Designing a nanobody against a cyanobacterial Tox-PL-2 domain

How can one binder suit a surface that mixes positive charges, aromatic rings and small loop residues? Charged and polar groups need partners to replace the water they shed, while nonpolar surfaces need a close fit. Such is the site on this target, a Tox-PL-2 domain-containing protein from Cyanophyceae.

Target sequence: MDQIDQQELRQQITSIASRFGDFECEPCADAIEKFLRQQGISGKRIKLYTGSALGLYGNIFHDGLERNISTNGRHQGVIVELDGQEIVFDNIHHEGVERTKWLLNFHCSALDMGGSFHRTEITF

Starting nanobody: EVKLVESGGGLVQPGGSLRLSCAASGSISSFIDIGWYRQTPGKQRDLVADIGDGGLTGYGDSVKGRFTISRDNTKNTVYLQMNSLKPEDTAVYYCYGVDEELDDYWGQGTQVTVSS

The predicted pose of the binder on its target:
């Protein structure tokens, strides 16, 4: 894929993601995956879980935005390779964030207890 | 394919007790979180209790102190002991699990009715 094509691809994904807001992580990821499949472009669905939806464990806090972006312990996005880098798009980061930095935006109570987010990636 | 099957529901008087069981067709140790939701007609399902990896348990505020979740890996079953039942506990109770791939699993539900 040419450099120009990847810039356009990123803009198209950004346009799709921009239709979604807080608490819409799954429909956002669904729309992006559907678009990529229609274009014949491979990617990965990345999913997070705090380990419980109960009480404080159900909250995923975004440090930069200083608010909860989930209250059911779940979050997800789509990983796409652009210009040799894996970029994650979600309903919060419409323009994408480098994969290695994406998780660093989030905090949950499991981290305070010495645990970590449960995480899975599923190629499509 | 893992299936979750609930049992133990029924009619009970206020102040009574019931024990719900959720049997899994696969190993329950493959779930990172497993537990119980309940639903009254026209409302969303409420998470009642769960038990995760390492045996960490959580309870909704309205049931804390009255309900106890536990699991028995040898019987591949999760239990919800429900004590001091109130009319407001009347609902369909669903077993619920999250596997290592973060896929959701739901049972078909069992009715609990607390009434004179």

Residues are numbered sequentially along each chain, not by an antibody scheme, and CDR1 to CDR3 are the nanobody's variable loops. All structures and binding changes here are computed, not measured. Each variant carries one binder mutation and is compared with the incumbent, the best design so far.

1. Problem: Is the nanobody predicted to bind worse after Asp50Arg? Solution: Yes, far worse. In CDR2, Asp50 hydrogen-bonds to Ser52 in a target loop. Arginine leaves no reliable binding pose, perhaps because a long cation cannot replace a short hydrogen-bond acceptor.

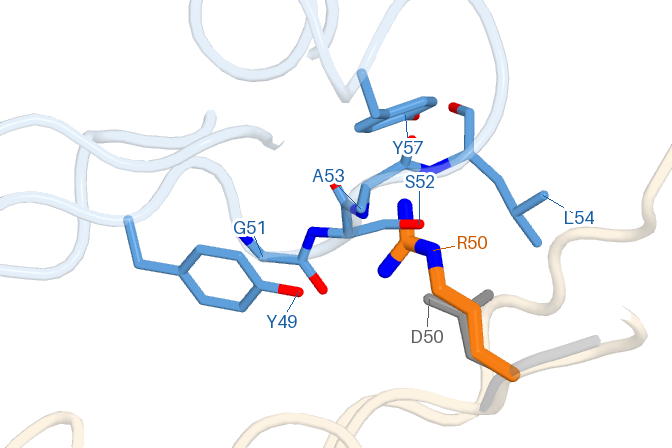
Asp50Arg overlaid on the earlier pose near target Ser52 and Leu54, with the old side chain gray, the new one orange and target residues blue. The close-ups each come from a single predicted structure, whose polar contacts are dashed; the text goes by what most predictions agree on, which may be fewer bonds.

2. Problem: Does Leu102Ala make the binder stickier in the model? Solution: No, much less sticky. Leu102 in CDR3 rests against the target's strand residues Lys47, Leu48, Tyr49, His118 and Thr120, and its backbone hydrogen-bonds to target Arg74. Alanine yields no trustworthy pose, probably because a methyl group fills too little space.

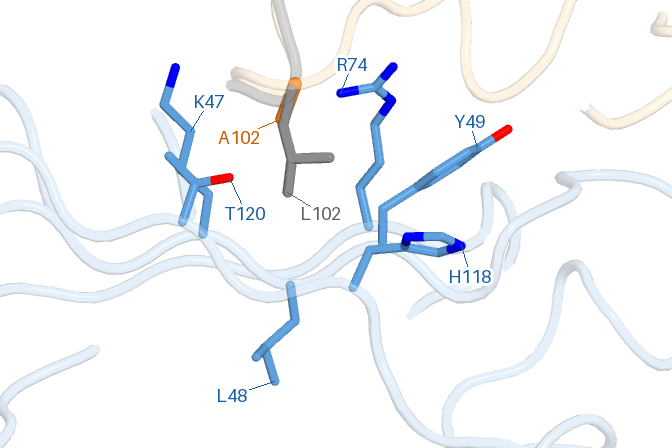
Leu102Ala with target Lys47, Tyr49, His118 and Thr120.

3. Problem: Can you tell whether Leu102Asp improves or worsens predicted binding? Solution: It worsens it greatly. Leucine's packing gives way to an uncertain pose. Despite the nearby target Lys47 and Arg74, this spot seems to need hydrocarbon rather than a carboxylate.

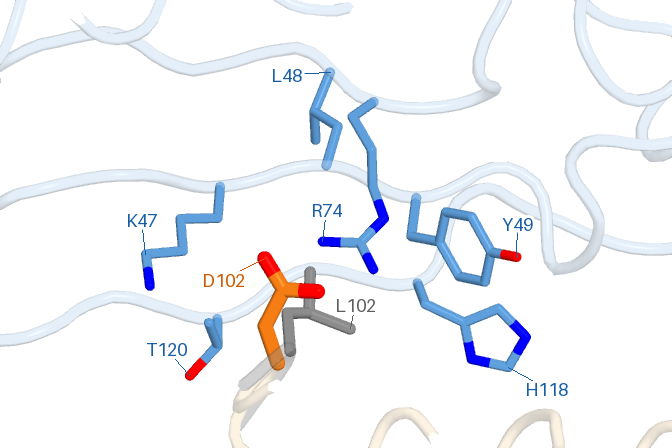
Leu102Asp overlaid on the earlier pose beside target Lys47, Tyr49 and Arg74.

4. Problem: Is Asp104Asn harmful or helpful to modelled binding? Solution: Harmful, apparently. This CDR3 residue's salt bridge to target Arg74 becomes a hydrogen bond, and binder Tyr96 loses its own bond to that arginine. Binder Asp53 gains one to target His118, but this seemingly cannot replace the charge pairing.

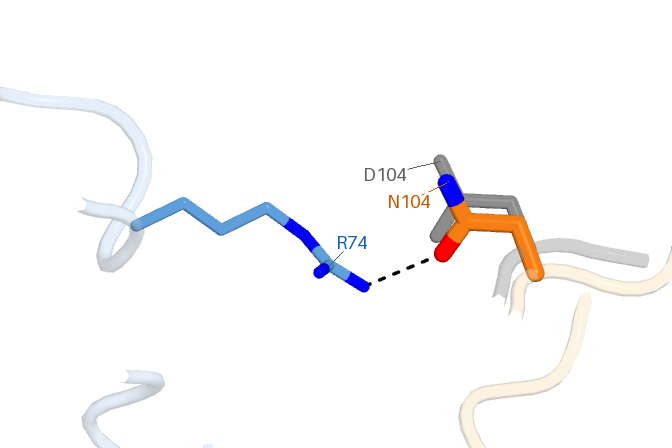
Asp104Asn beside target Arg74.

5. Problem: Would you expect Ile32Val to loosen the binder's hold? Solution: No, it is predicted to tighten it, and this variant becomes the incumbent. Valine, one carbon smaller, lies against target Tyr49 and His118 from CDR1 just as isoleucine does, so the contacts do not explain the gain.

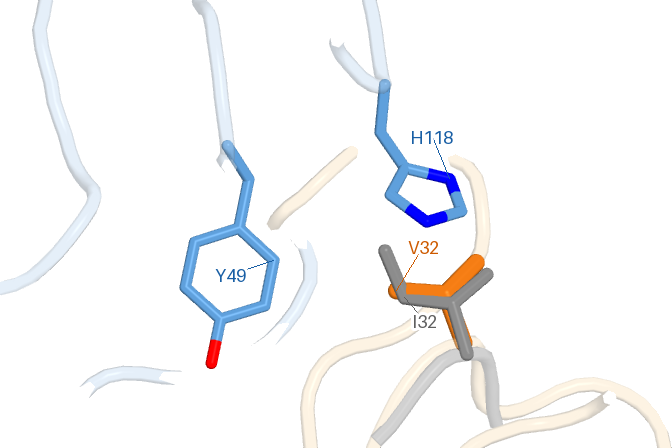
Ile32Val with target Tyr49 and His118.

6. Problem: Is predicted binding worse after Asp50Asn than in the incumbent? Solution: Yes, worse. The hydrogen bond to target Ser52 disappears, and asparagine only grazes target Gly51, Ser52 and Leu54. Binder Asp33 loses touch with target Gly51, while binder Asp53 gains bonding and packing with target His118. As with arginine, losing the carboxylate, a strong acceptor, may be the cost.

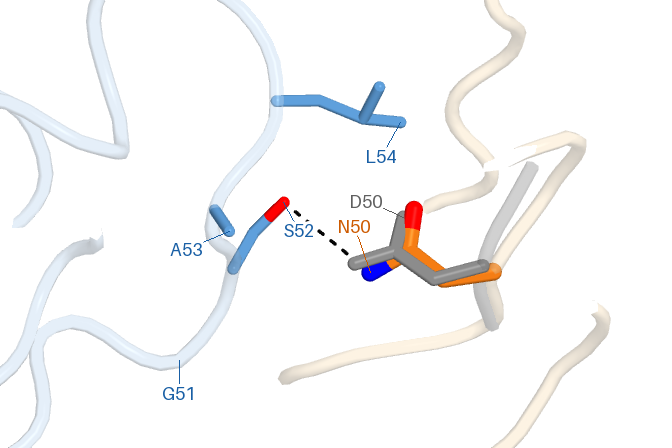
Asp50Asn near target Gly51, Ser52 and Leu54.

7. Problem: Should Asp33Ile make the binder stickier? Solution: No, far less sticky by prediction. Asp33 in CDR1 hydrogen-bonds to target Tyr49 and nestles against it and target Gly51. Isoleucine, which cannot offer that bond, gives no dependable pose.

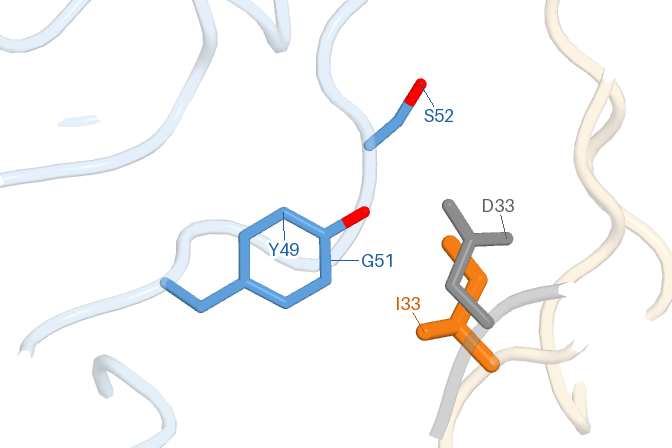
Asp33Ile with target Tyr49, Gly51 and Ser52.

8. Problem: Does Gly58Pro improve or worsen computed binding? Solution: It improves it, and joins Val32 in the incumbent. Glycine at this CDR2 position hardly reaches target Leu54, whereas proline meets both Leu54 and the target's helical Tyr57. Binder Asp50 also settles against target Ser52. The ring probably adds nonpolar contact and may stiffen the backbone.

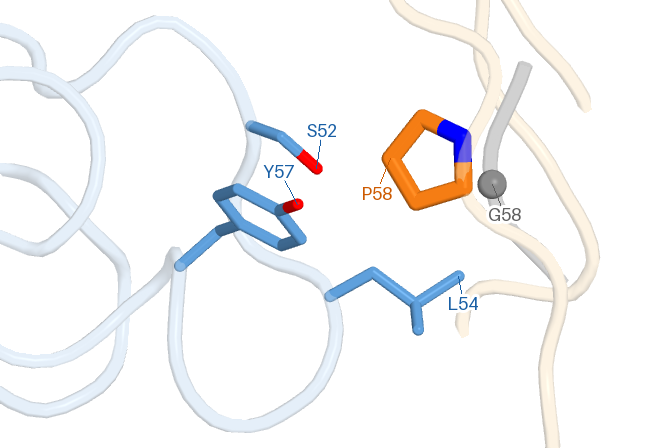
Gly58Pro with target Ser52, Leu54 and Tyr57.

9. Problem: Does the model find Tyr59Trp harmful or helpful? Solution: Harmful, apparently. Tyr59 in CDR2 only brushes target Leu54, and the larger tryptophan makes no lasting target contact. So small a contact change leaves the decline largely unexplained.

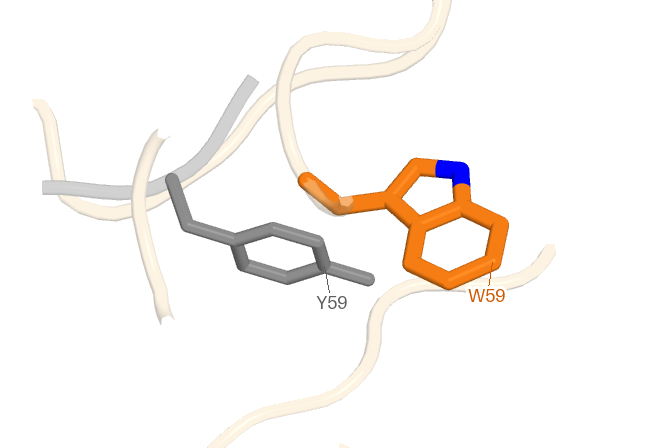
Tyr59Trp with the old binder overlaid on the new pose and no target residue near enough to draw.

10. Problem: Would you expect Leu102Val to loosen the hold? Solution: Yes, the modelled hold loosens sharply. Valine keeps target Lys47 and Tyr49 but loses Leu48, His118, Thr120 and the backbone bond to Arg74. Binder Val98 also parts from target Arg74. Being nonpolar seems insufficient without leucine's reach and shape.

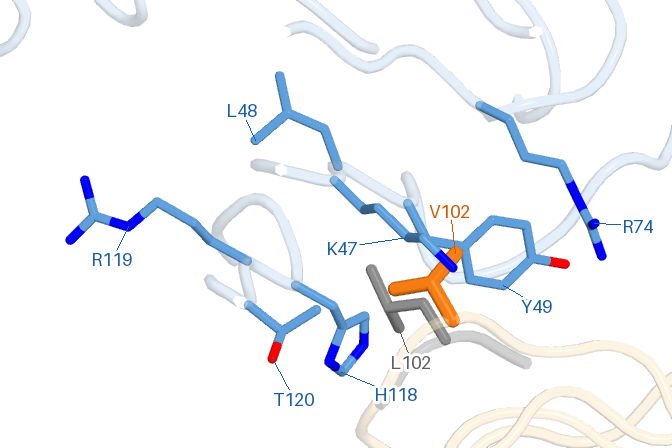
Leu102Val among target Lys47, Tyr49, Arg74, His118 and Thr120.

11. Problem: Is the nanobody a worse predicted binder after Val98Lys? Solution: Yes, much worse. Val98 in CDR3 sits against target Tyr49 and Arg74, and with lysine the model finds no convincing pose. A positive charge beside the arginine is a plausible cause.

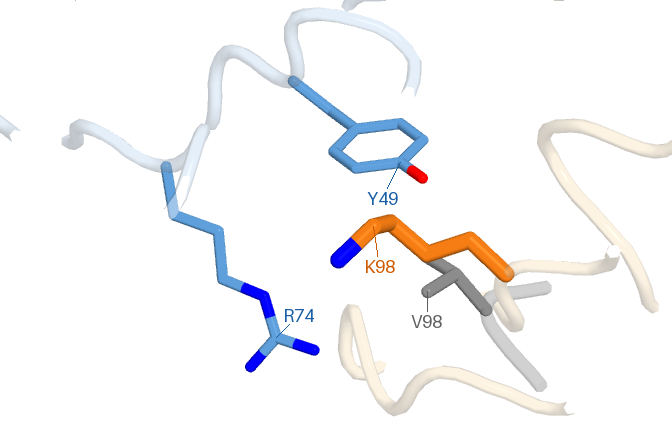
Val98Lys beside target Tyr49 and Arg74.

12. Problem: Does Tyr96Gly make the modelled binder stickier? Solution: No, far less sticky. Tyr96 in CDR3 hydrogen-bonds to target Arg74, whereas glycine has no stable target contact. Binder Asp50 also stops packing against target Ser52, suggesting that removing the ring disturbs more than one bond.

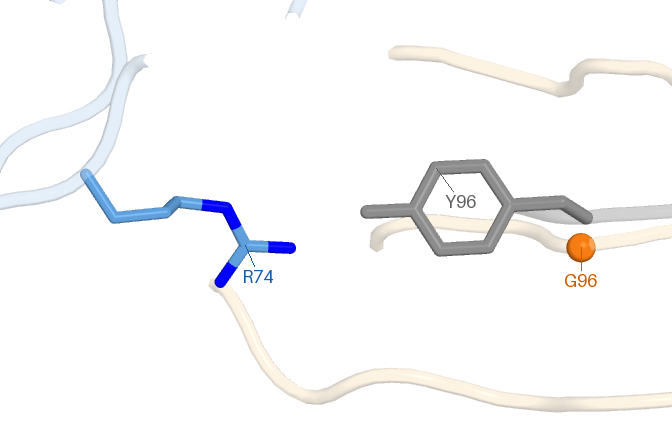
Tyr96Gly near target Arg74.

13. Problem: Can you tell whether Leu102Arg improves or worsens predicted binding? Solution: It worsens it severely. Leucine's snug seat is lost, with no credible pose to replace it. Arginine is probably a poor fit, and brings positive charge toward target Lys47 and Arg74.

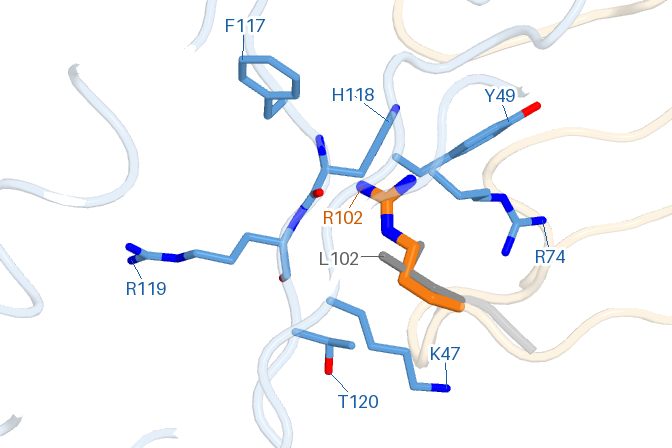
Leu102Arg overlaid on the earlier pose near target Lys47, Tyr49, Arg74 and His118.

14. Problem: Is Asp33Ala harmful or helpful in the prediction? Solution: Very harmful, apparently. Aspartate's bond and packing with target Tyr49 dwindle to faint contact with Tyr49 and target Gly51. Since small alanine and bulkier isoleucine both fare badly, the missing polar group is the likelier cause than size.

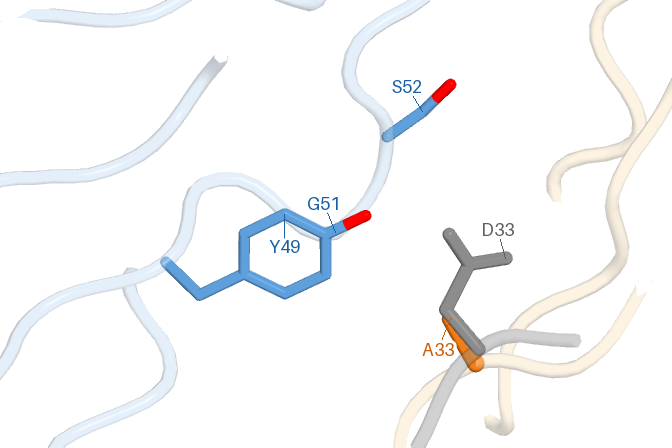
Asp33Ala with target Tyr49 and Gly51.

15. Problem: Would you expect Val98Met to loosen the hold? Solution: No, the predicted hold is about unchanged, and the incumbent keeps valine. Methionine retains target Tyr49 but not Arg74, which also loses its bond to binder Leu102's backbone. Binder Asp53 gains a bond to target His118, perhaps compensating. Methionine's tolerance suggests that lysine's problem is charge more than length.

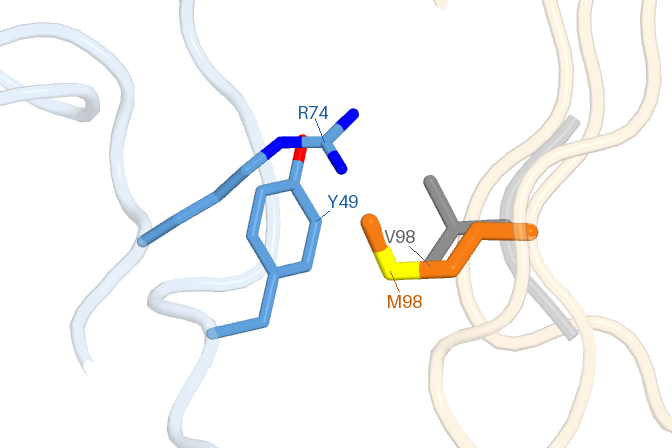
Val98Met beside target Tyr49 and Arg74.

16. Problem: Is computed binding worse after Asp104Arg? Solution: Yes, far worse. The new arginine forms a salt bridge with target Glu26, but presses against the like-charged target Arg74, aspartate's former partner. Arg74 also loses binder Val98's packing and binder Leu102's backbone bond. Together with the asparagine variant, this suggests an order of preference: negative, neutral, positive.

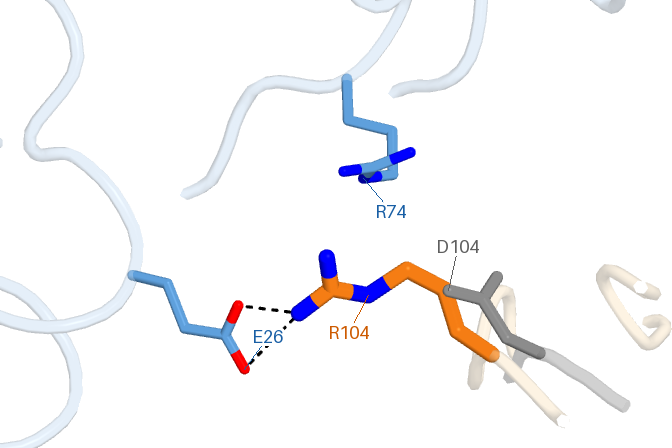
Asp104Arg with target Glu26 and Arg74.

17. Problem: Does Leu56Phe make the binder stickier in the model? Solution: No, about equally sticky, so leucine stays. Both side chains at this CDR2 position lean on target Tyr57, and phenylalanine also reaches target Met113. The extra contact brings no evident benefit.

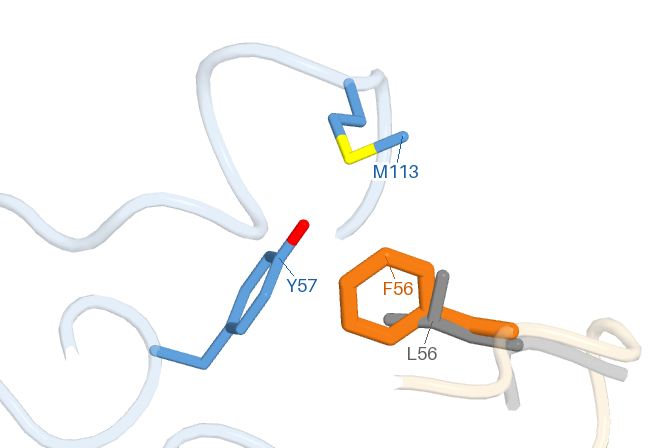
Leu56Phe with target Tyr57 and Met113.

18. Problem: Does Gly52Asn improve or worsen predicted binding? Solution: It improves it, giving a new incumbent. Glycine in this CDR2 position has no steady partner, but asparagine hydrogen-bonds to the backbone of target Gly51. Binder Asp53 also bonds to and packs against target His118. Since those Asp53 contacts appear in weaker variants too, the asparagine's own bond is the likelier explanation.

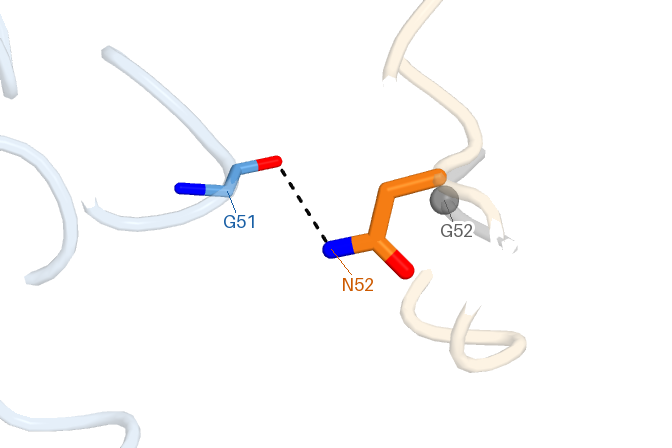
Gly52Asn beside target Gly51.

The best design overall carries Ile32Val/Gly52Asn/Gly58Pro. It is predicted to bind far better than the starting nanobody, and its interface is modelled with confidence.

Final nanobody: EVKLVESGGGLVQPGGSLRLSCAASGSISSFVDIGWYRQTPGKQRDLVADINDGGLTPYGDSVKGRFTISRDNTKNTVYLQMNSLKPEDTAVYYCYGVDEELDDYWGQGTQVTVSS

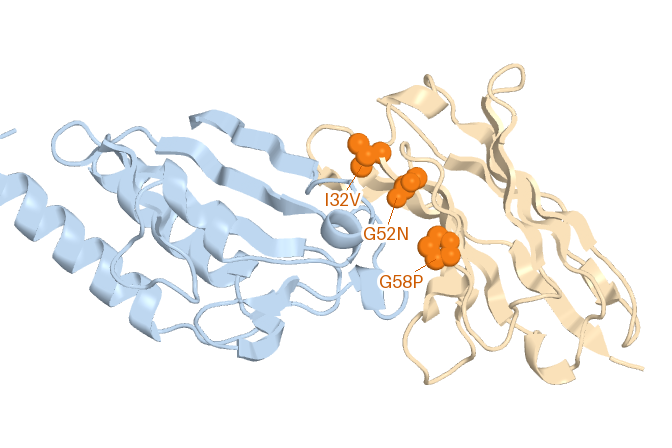
The whole final complex, with the target pale blue, the binder pale orange and the side chains that differ from the start as orange spheres.

What does this target want from a binder? On its strands, the predictions favor leucine at binder position 102, a nonpolar side chain at 98, and valine over isoleucine at 32, all against target Tyr49. They favor aspartate at 33 to bond with that tyrosine, and Asp104 and Tyr96 to engage target Arg74. Binder Asp103's salt bridge and Glu101's backbone bond to target Lys47 add to this region, though neither is tested.

Along the target's loop, the predictions favor short polar side chains: binder Asp50 for target Ser52, and binder Asn52 for the backbone of target Gly51. Beside target Leu54 and Tyr57 they favor nonpolar surface, with proline at binder position 58 and either leucine or phenylalanine at 56. They disfavor shrinking or charging binder Leu102, removing Tyr96's side chain, putting tryptophan at 59, giving up the carboxylates at 33, 50 or 104, and bringing positive charge near target Arg74.